# Fitting a minibinder to an acyl carrier protein

How can a small protein cover a surface that is both greasy and acidic? On this acyl carrier protein from an unclassified Streptomyces, exposed phenylalanines and aliphatic side chains lie among aspartates and glutamates. Burying the nonpolar groups is favorable, but stripping water from their charged neighbors has a cost.

Target sequence: MSGEPDQYVPKMCEIWGAVLDSPVGPDDDFFTLGGDSLVAVEIEIQVEQRLGLEVDFADFFAAPTPRQLTVTAHARSGGGSQAGAGPGQP

Starting minibinder, 66 residues: MSIKFSLKEKKKILEFMKKNGISDIDEENYEENAKYFYELAKELGGESGEKALKLFELLIEMKRAR

Backbone model:
């Protein structure tokens, strides 16, 4: 039952919650939560440092929830393979 | 093209924003924030500085899209 993105989602929520000083759920929208430019920068730094996942600023537009951002960032860190034959299955 | 910053660059951007009280960009503080991002670009220099100016444009687009 553990997928690689799923294990990061709780941690992503924790990072967002710490930066926003408010409880954050996996499907809460960054912009609805009151996220701003400073919050976005801080989250990106924390995600890269703590989770090792690469996040771009544009990702918040396309993937504005912790679940969505986790999936996007995890796919980018895994090389972005569409076939799914890549990094997870040697 | 996506704008990619190194971790070091992101940390410098964060410190600059906190130092200058930059937390949000909207119509009321647009000109003030443009001045701050111009100064940031001068501090970073080179490609890093150019990327910082593109970041400002992206952040404005984020606000307009909402």
């Amino acid at each position: 039952m553990s997928g690689e993105p799923d294990q990061y989602v709780p941690k992503m929520c924790e990072i967002w919650g710490a930066v926003l000083d408010s409880p954050v759920g996996p499907d809460d929208d960054f912009f609805t939560l009151g996220g701003d430019s400073l919050v976005a920068v801080e989250i990106e730094i924390q995600v890269e440092q703590r989770l090792g996942l690469e996040v771009d600023f544009a990702d918040f537009f396309a993937a504005p929830t912790p679940r969505q951002l986790t999936v996007t960032a995890h796919a980018r860190s895994g090389g972005g393979s569409q076939a799914g034959a890549g990094p997870g299955q040697p | 093209m996506s704008i990619k910053f190194s971790l070091k660059e992101k940390k410098k951007i964060l410190e600059f924003m906190k130092k200058n009280g930059i937390s949000d960009i909207d119509e009321e503080n647009y000109e003030e924030n443009a001045k701050y991002f111009y100064e940031l670009a001068k501090e970073l220099g080179g490609e890093s500085g150019e990327k910082a100016l593109k970041l400002f444009e992206l952040l404005i687009e984020m606000k307009r899209a909402r």

All structures and outcomes here are computed predictions, plausible but untested by experiment. Each trial is compared with the parent, the best design so far. Target residues are labelled as such; all others belong to the binder.

## Trial 1: Ser2Ala, Lys10Phe, Arg66Gln

Does this variant retain, exceed or fall short of the parent's binding?

Prediction: It falls far short.

In the parent, Lys10 on helix 1 forms salt bridges with target Glu44 and Glu48 and hydrogen-bonds to the backbone of target Val55. Phenylalanine can do neither. In the loops, Arg66 pairs with target Asp29, and Ser2 grazes target Asp56. The variant has no reliable placement, so its contacts are unknown.

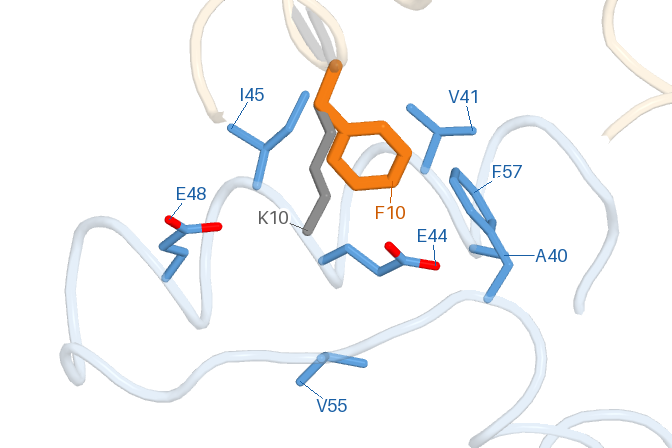
Lys10Phe overlaid on the parent's pose near target Glu44, Glu48 and Val55, with the old side chain gray, the new one orange and target residues blue. These views use one predicted model apiece and draw its polar contacts as dashes; a bond that most other predictions lack is treated as absent in the text.

## Trial 2: Leu7Tyr, Lys11Ser, Lys18Asn

Could these substitutions cost the binder some of its grip?

Prediction: Yes, the grip loosens greatly.

Along the parent's helix 1, Leu7 and Lys11 cover target Ile45, while Lys18 pairs with target Glu42. Removing positive charges and enlarging Leu7 may spoil this fit, though the variant's position is uncertain.

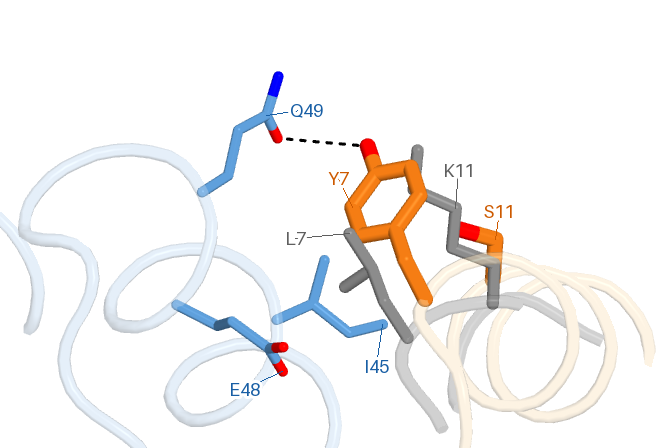
Leu7Tyr and Lys11Ser beside target Ile45, Glu48 and Gln49.

## Trial 3: Ile13Pro, Met62Ile

Should I prioritize this pair when choosing binders to make?

Prediction: No, deprioritize it; binding falls sharply.

Ile13 rests on target Val41, and Met62, in helix 3, on target Phe61. No dependable pose emerges for the variant. Proline probably disrupts helix 1, and branched isoleucine may also fit less well than flexible methionine.

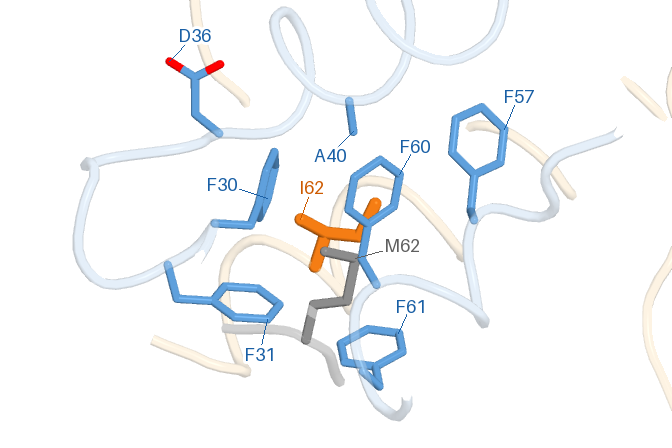
Met62Ile among target Phe30, Phe57, Phe60 and Phe61.

## Trial 4: Asp24Lys, Leu55Val, Arg66Leu

What happens to binding with these substitutions?

Prediction: It gets weaker.

In the parent, loop residue Asp24 touches target Asp36, and Leu55 in helix 3 meets target Phe57. Valine has less reach, and Leu66 cannot keep arginine's salt bridge to target Asp29. Either could matter, but the variant cannot be placed reliably.

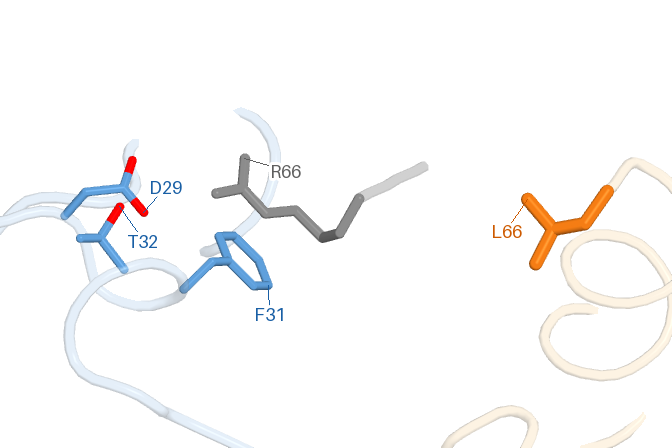
Arg66Leu overlaid on the parent's pose near target Asp29 and Phe31.

## Trial 5: Lys4Arg, Leu59Met

Would this variant bind any differently from the parent?

Prediction: Yes, much more strongly.

Leu59 in helix 3 only brushes target Ser37, whereas Met59 lies against target Ser37 and Phe57. Nearby, Met62 gains target Phe30 and Asp36, and Glu61 gains target Phe61. Loop residue 4 trades its salt bridge with target Glu54 for contact with the like-charged target Arg76, and Arg66 loses target Asp29. Better helix 3 packing therefore seems the likelier cause, although neither substitution is tested alone. Both carry forward into the new parent.

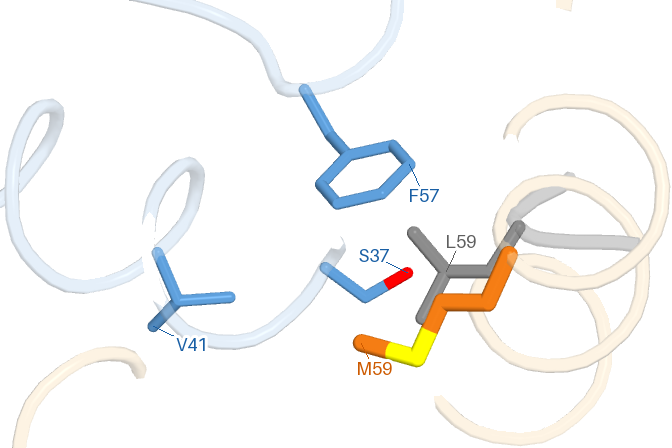
Leu59Met beside target Ser37, Val41 and Phe57.

## Trial 6: Lys10Asn, Leu58Phe

Does this pair sacrifice binding strength?

Prediction: Yes, a great deal of it.

Asn10 hydrogen-bonds to target Glu44 but loses lysine's salt bridges and its bond to the target Val55 backbone. In helix 3, Phe58 keeps target Phe57 and Phe61 and adds target Ala58, while the Ser23–Asp24 loop loses contacts. The extra packing apparently cannot offset these losses.

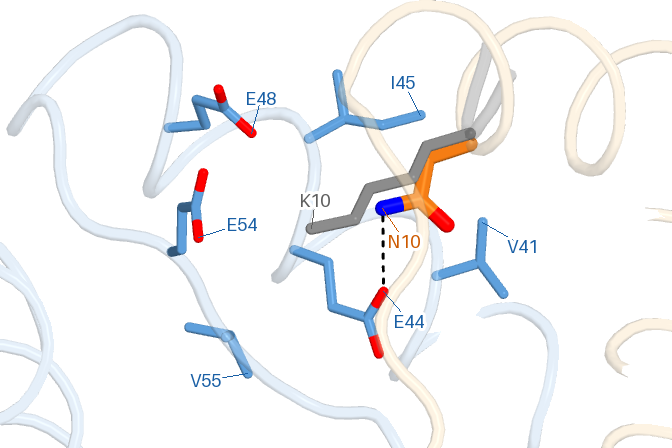
Lys10Asn near target Glu44, Glu48 and Val55.

## Trial 7: Ser23His, Arg66Gln

Does this variant match, exceed or fall short of the parent's binding?

Prediction: It roughly matches it.

Like serine, His23 bonds through its backbone to the backbone of target Ser37 and Leu38. Gln66 keeps arginine's contact with target Phe31 and its hydrogen bond to the target Gly35 backbone. These preserved interactions probably explain the tolerance. Neither substitution is carried forward.

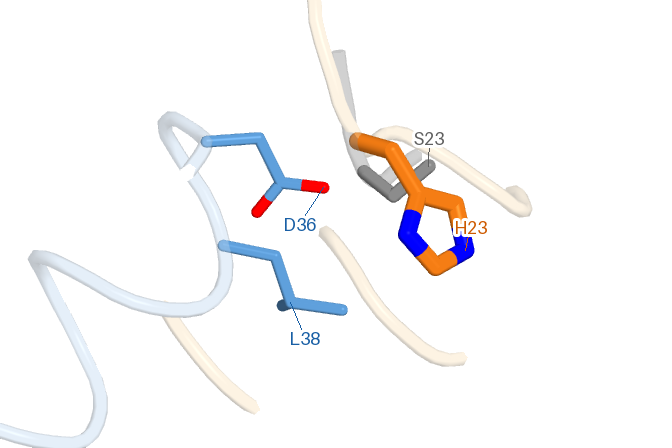
Ser23His beside target Asp36 and Leu38.

## Trial 8: Met17Leu, Arg66Tyr

Could this pair weaken the binder's grip?

Prediction: Yes, the grip loosens.

In helix 1, Leu17 keeps target Leu38 but exchanges target Ser37 for Val41. Tyr66 stays against target Phe31 without bonding to target Gly35, and Asp24 leaves target Asp36. A poorer hold around this target loop may be responsible.

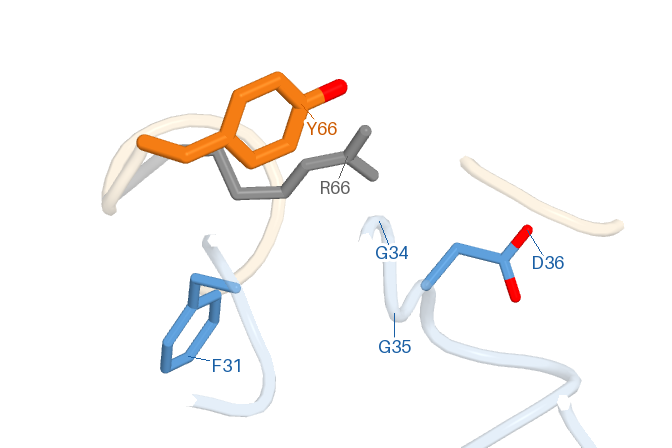
Arg66Tyr near target Phe31 and Gly35.

## Trial 9: Lys11Glu, Ile22Val

Should I give this variant priority?

Prediction: There is no particular reason to; binding is about unchanged.

Glu11 still leans on target Ile45 and hydrogen-bonds to target Gln49, which lysine also touches. Both partners are uncharged, which may explain why charge reversal is tolerated. Loop residue 22 only skims target Leu38 in either form. The parent stays.

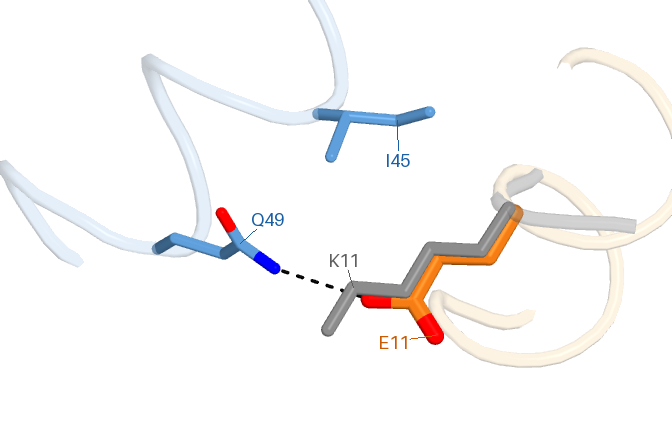
Lys11Glu beside target Ile45 and Gln49.

## Trial 10: Lys10Glu, Leu58Tyr, Met62Phe

What happens to binding if we go with these substitutions?

Prediction: It gets much weaker.

Glu10 replaces lysine's salt bridges with a negative charge beside target Glu44, a likely source of repulsion. Tyr58 adds target Ala58, and Phe62 keeps methionine's aromatic neighbors but loses target Asp36. The Ser23–Asp24 loop also sheds contacts, so the bulkier rings may share the blame.

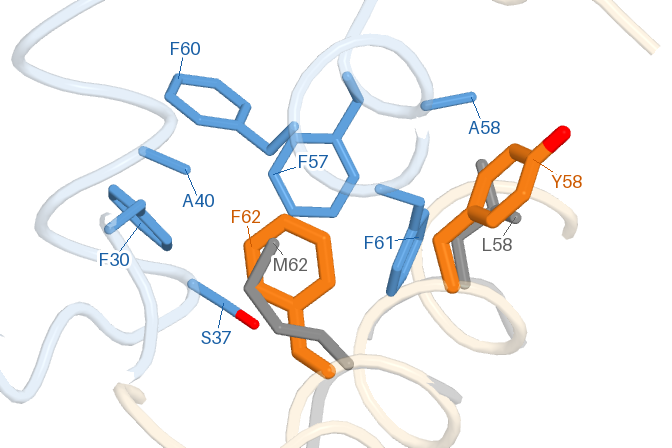
Met62Phe and Leu58Tyr among target Phe30, Phe57, Phe60 and Phe61.

## Trial 11: Leu7Glu, Lys11Met, Ala65Ile

Would these substitutions make the design bind any differently?

Prediction: Yes, more weakly.

Leu7 lies across target Ile45, Glu48 and Gln49. Glu7 hydrogen-bonds to target Gln49, but gives up that packing and brings like charge near target Glu48, plausibly the main cost. Met11 keeps only target Ile45, while Ile65 in helix 3 meets target Phe31 and Phe61, as alanine does.

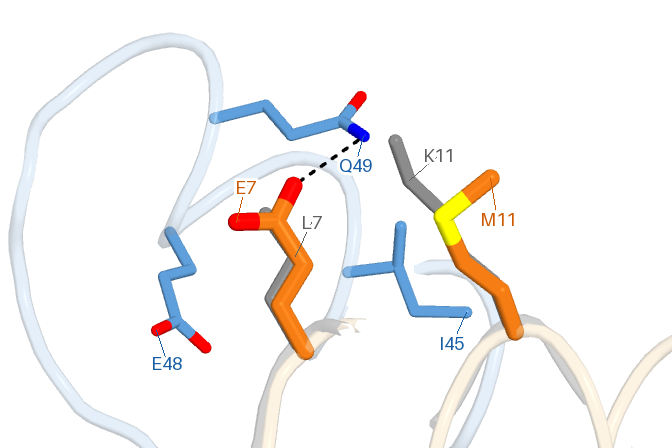
Leu7Glu and Lys11Met near target Ile45, Glu48 and Gln49.

## Trial 12: Ile3Ala, Met17Tyr, Glu61Gln

Does this combination give up binding strength?

Prediction: Yes, the loss is large.

Tyr17 keeps methionine's partners and adds a hydrogen bond to target Ser37, but Ser23 loses its backbone bonds to target Ser37 and Leu38. The ring may wedge the backbones apart. Gln61 also loses steady contact with target Phe61, while loop residue 3 remains peripheral.

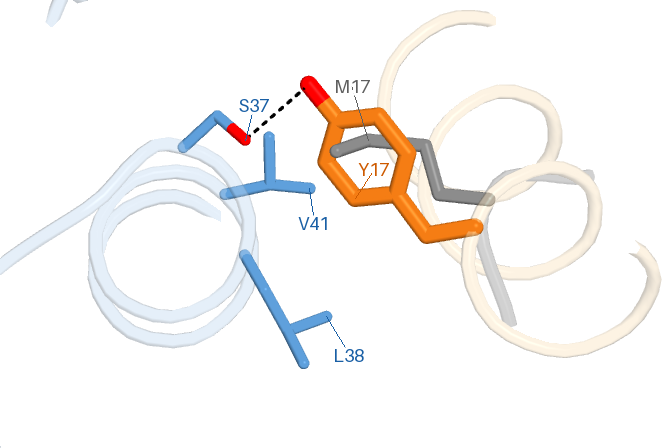
Met17Tyr beside target Ser37, Leu38 and Val41.

## Trial 13: Met1Leu, Leu14Lys, Lys63Arg

Does this variant retain, exceed or fall below the parent's binding?

Prediction: It exceeds it.

Leu14 in helix 1 touches target Leu38, Val41 and Ile45. Lys14 keeps target Ile45 and forms a salt bridge with target Glu42; its hydrocarbon stem and charged tip seem suited to this mixed patch. Arg4 also pairs with target Glu54. Leu1 and Arg63 make no lasting target contact, so Lys14 is the likeliest contributor. All three substitutions enter the new parent.

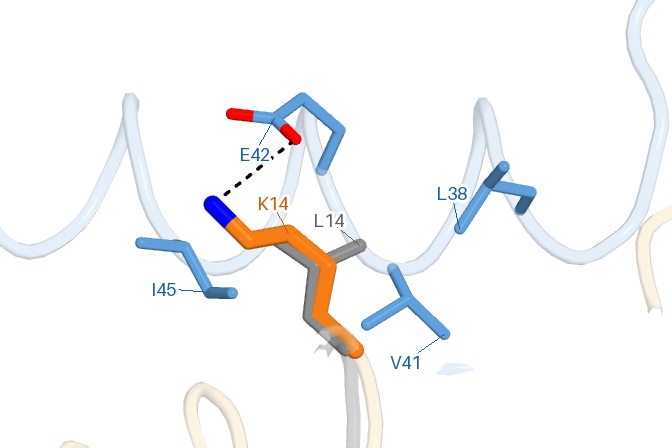
Leu14Lys near target Leu38, Val41, Glu42 and Ile45.

## Trial 14: Ser23Lys, Ile25Val, Arg66Gln

Could these loop substitutions cost some grip?

Prediction: Yes, the grip slackens.

Lys23 keeps the backbone bonds but no longer nestles against target Leu38. Gln66 still bonds to target Gly35 but slips off target Phe31 and Gly34. Residue 25 has no steady target contact either way. The lost packing may outweigh a new hydrogen bond from Asp24 to target Ser37.

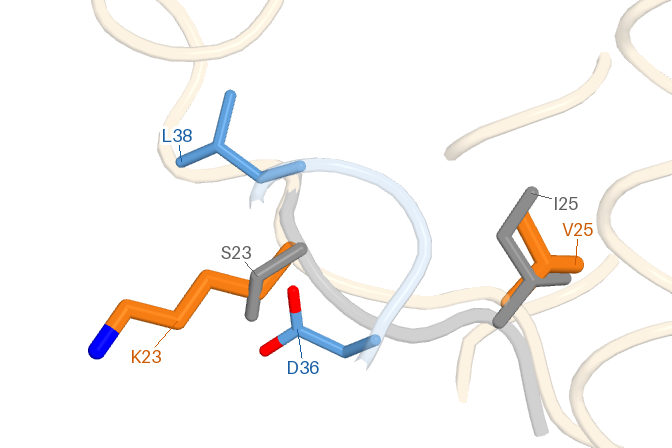
Ser23Lys and Ile25Val with target Asp36 and Leu38.

## Trial 15: Lys14Val, Ser23Ala

Should I favor this pair when picking designs to make?

Prediction: No, deprioritize it; binding falls.

Val14 regains target Leu38 and Val41 but cannot form a salt bridge with target Glu42, which Lys18 now takes up. Ala23 keeps its backbone bonds while losing packing against target Leu38. The result fits a preference for lysine at 14, without isolating it.

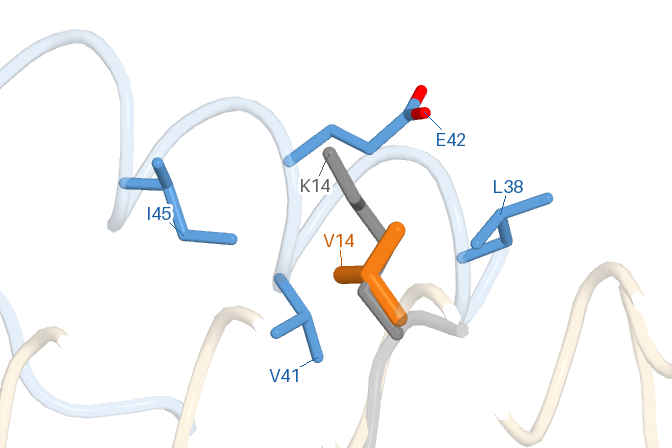
Lys14Val near target Leu38, Val41, Glu42 and Ile45.

## Trial 16: Leu58Val, Arg66Gln

What does this pair do to binding?

Prediction: Binding weakens greatly.

Val58 touches target Phe61 in place of Phe57, Gln66 hardly reaches target Phe31 and Gly35, and Ser23 loses its backbone bond to target Leu38. Since Gln66 is tolerated in trial 7, the shorter valine may be shifting how helix 3 sits.

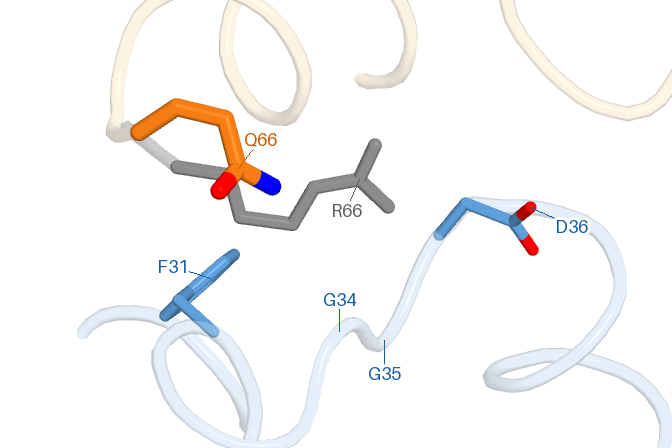
Arg66Gln near target Phe31, Gly34 and Gly35.

## Trial 17: Leu7Arg, Lys11Met

Would this variant hold the target any differently from the parent?

Prediction: Yes, far more weakly.

Arg7 loses target Ile45 and merely grazes target Glu48 and Gln49, forming no salt bridge. Met11 keeps target Ile45 but lacks lysine's hydrogen bond to target Gln49. As in trial 11, lost leucine packing is a plausible cause, though both variants also carry Met11.

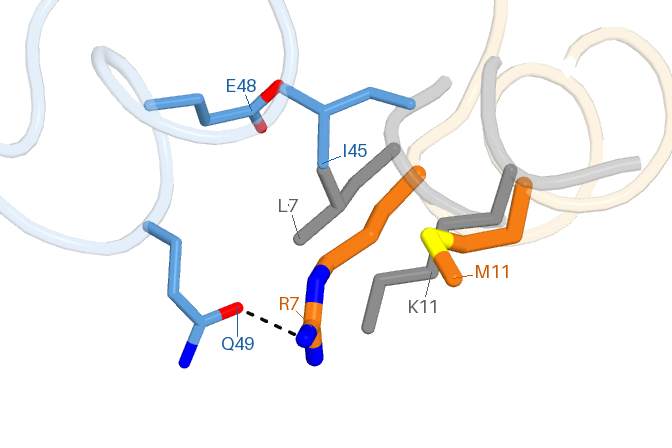
Leu7Arg and Lys11Met beside target Ile45, Glu48 and Gln49.

## Trial 18: Lys11Ile, Ser23Lys, Leu58Val

Do these substitutions sacrifice binding strength?

Prediction: Yes, strength is lost.

Ile11 drops the hydrogen bond to target Gln49, and Lys23 the backbone bond to target Leu38. Val58 keeps target Phe57 and adds target Phe61, yet Met59 loses target Phe57 and Met62 loses target Phe30. The cost may be spread across these sites.

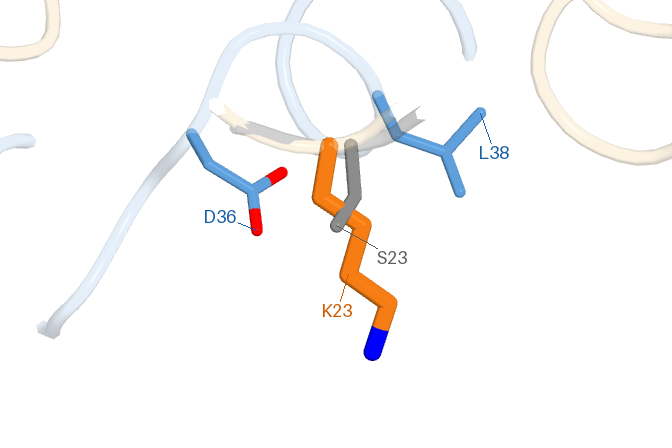
Ser23Lys beside target Asp36 and Leu38.

## What this target wants from a binder

The best design comes from trial 13. It carries Met1Leu, Lys4Arg, Leu14Lys, Leu59Met and Lys63Arg, and is predicted to bind far better than the start, with a confidently modelled interface.

Final sequence: LSIRFSLKEKKKIKEFMKKNGISDIDEENYEENAKYFYELAKELGGESGEKALKLFELMIEMRRAR

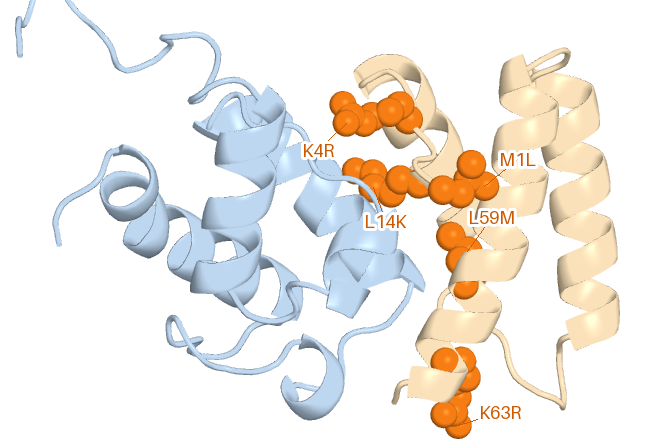
The final complex, with the target pale blue, the binder pale orange and side chains that differ from the start as orange spheres.

Along the acidic surface, the predictions favor long, positive side chains that reach a partner: Lys10 for target Glu44 and Glu48, Lys14 for target Glu42, and Arg4 for target Glu54 and Asp56. Beside target Ile45, they favor leucine at 7 and a long polar residue at 11, where either charge appears acceptable.

Against the target's phenylalanines, they favor leucine at 55 and 58 and flexible methionine at 59 and 62, with Arg66 covering target Phe31 and bonding to target Gly35. Position 23 is best served by a residue such as serine that preserves both backbone pairing and packing at target Ser37 and Leu38.

Because substitutions come in groups, these preferences remain inferences. The predictions argue against replacing Lys10, and against charge at 7, proline in helix 1, a bulky ring at 17 or valine at 58.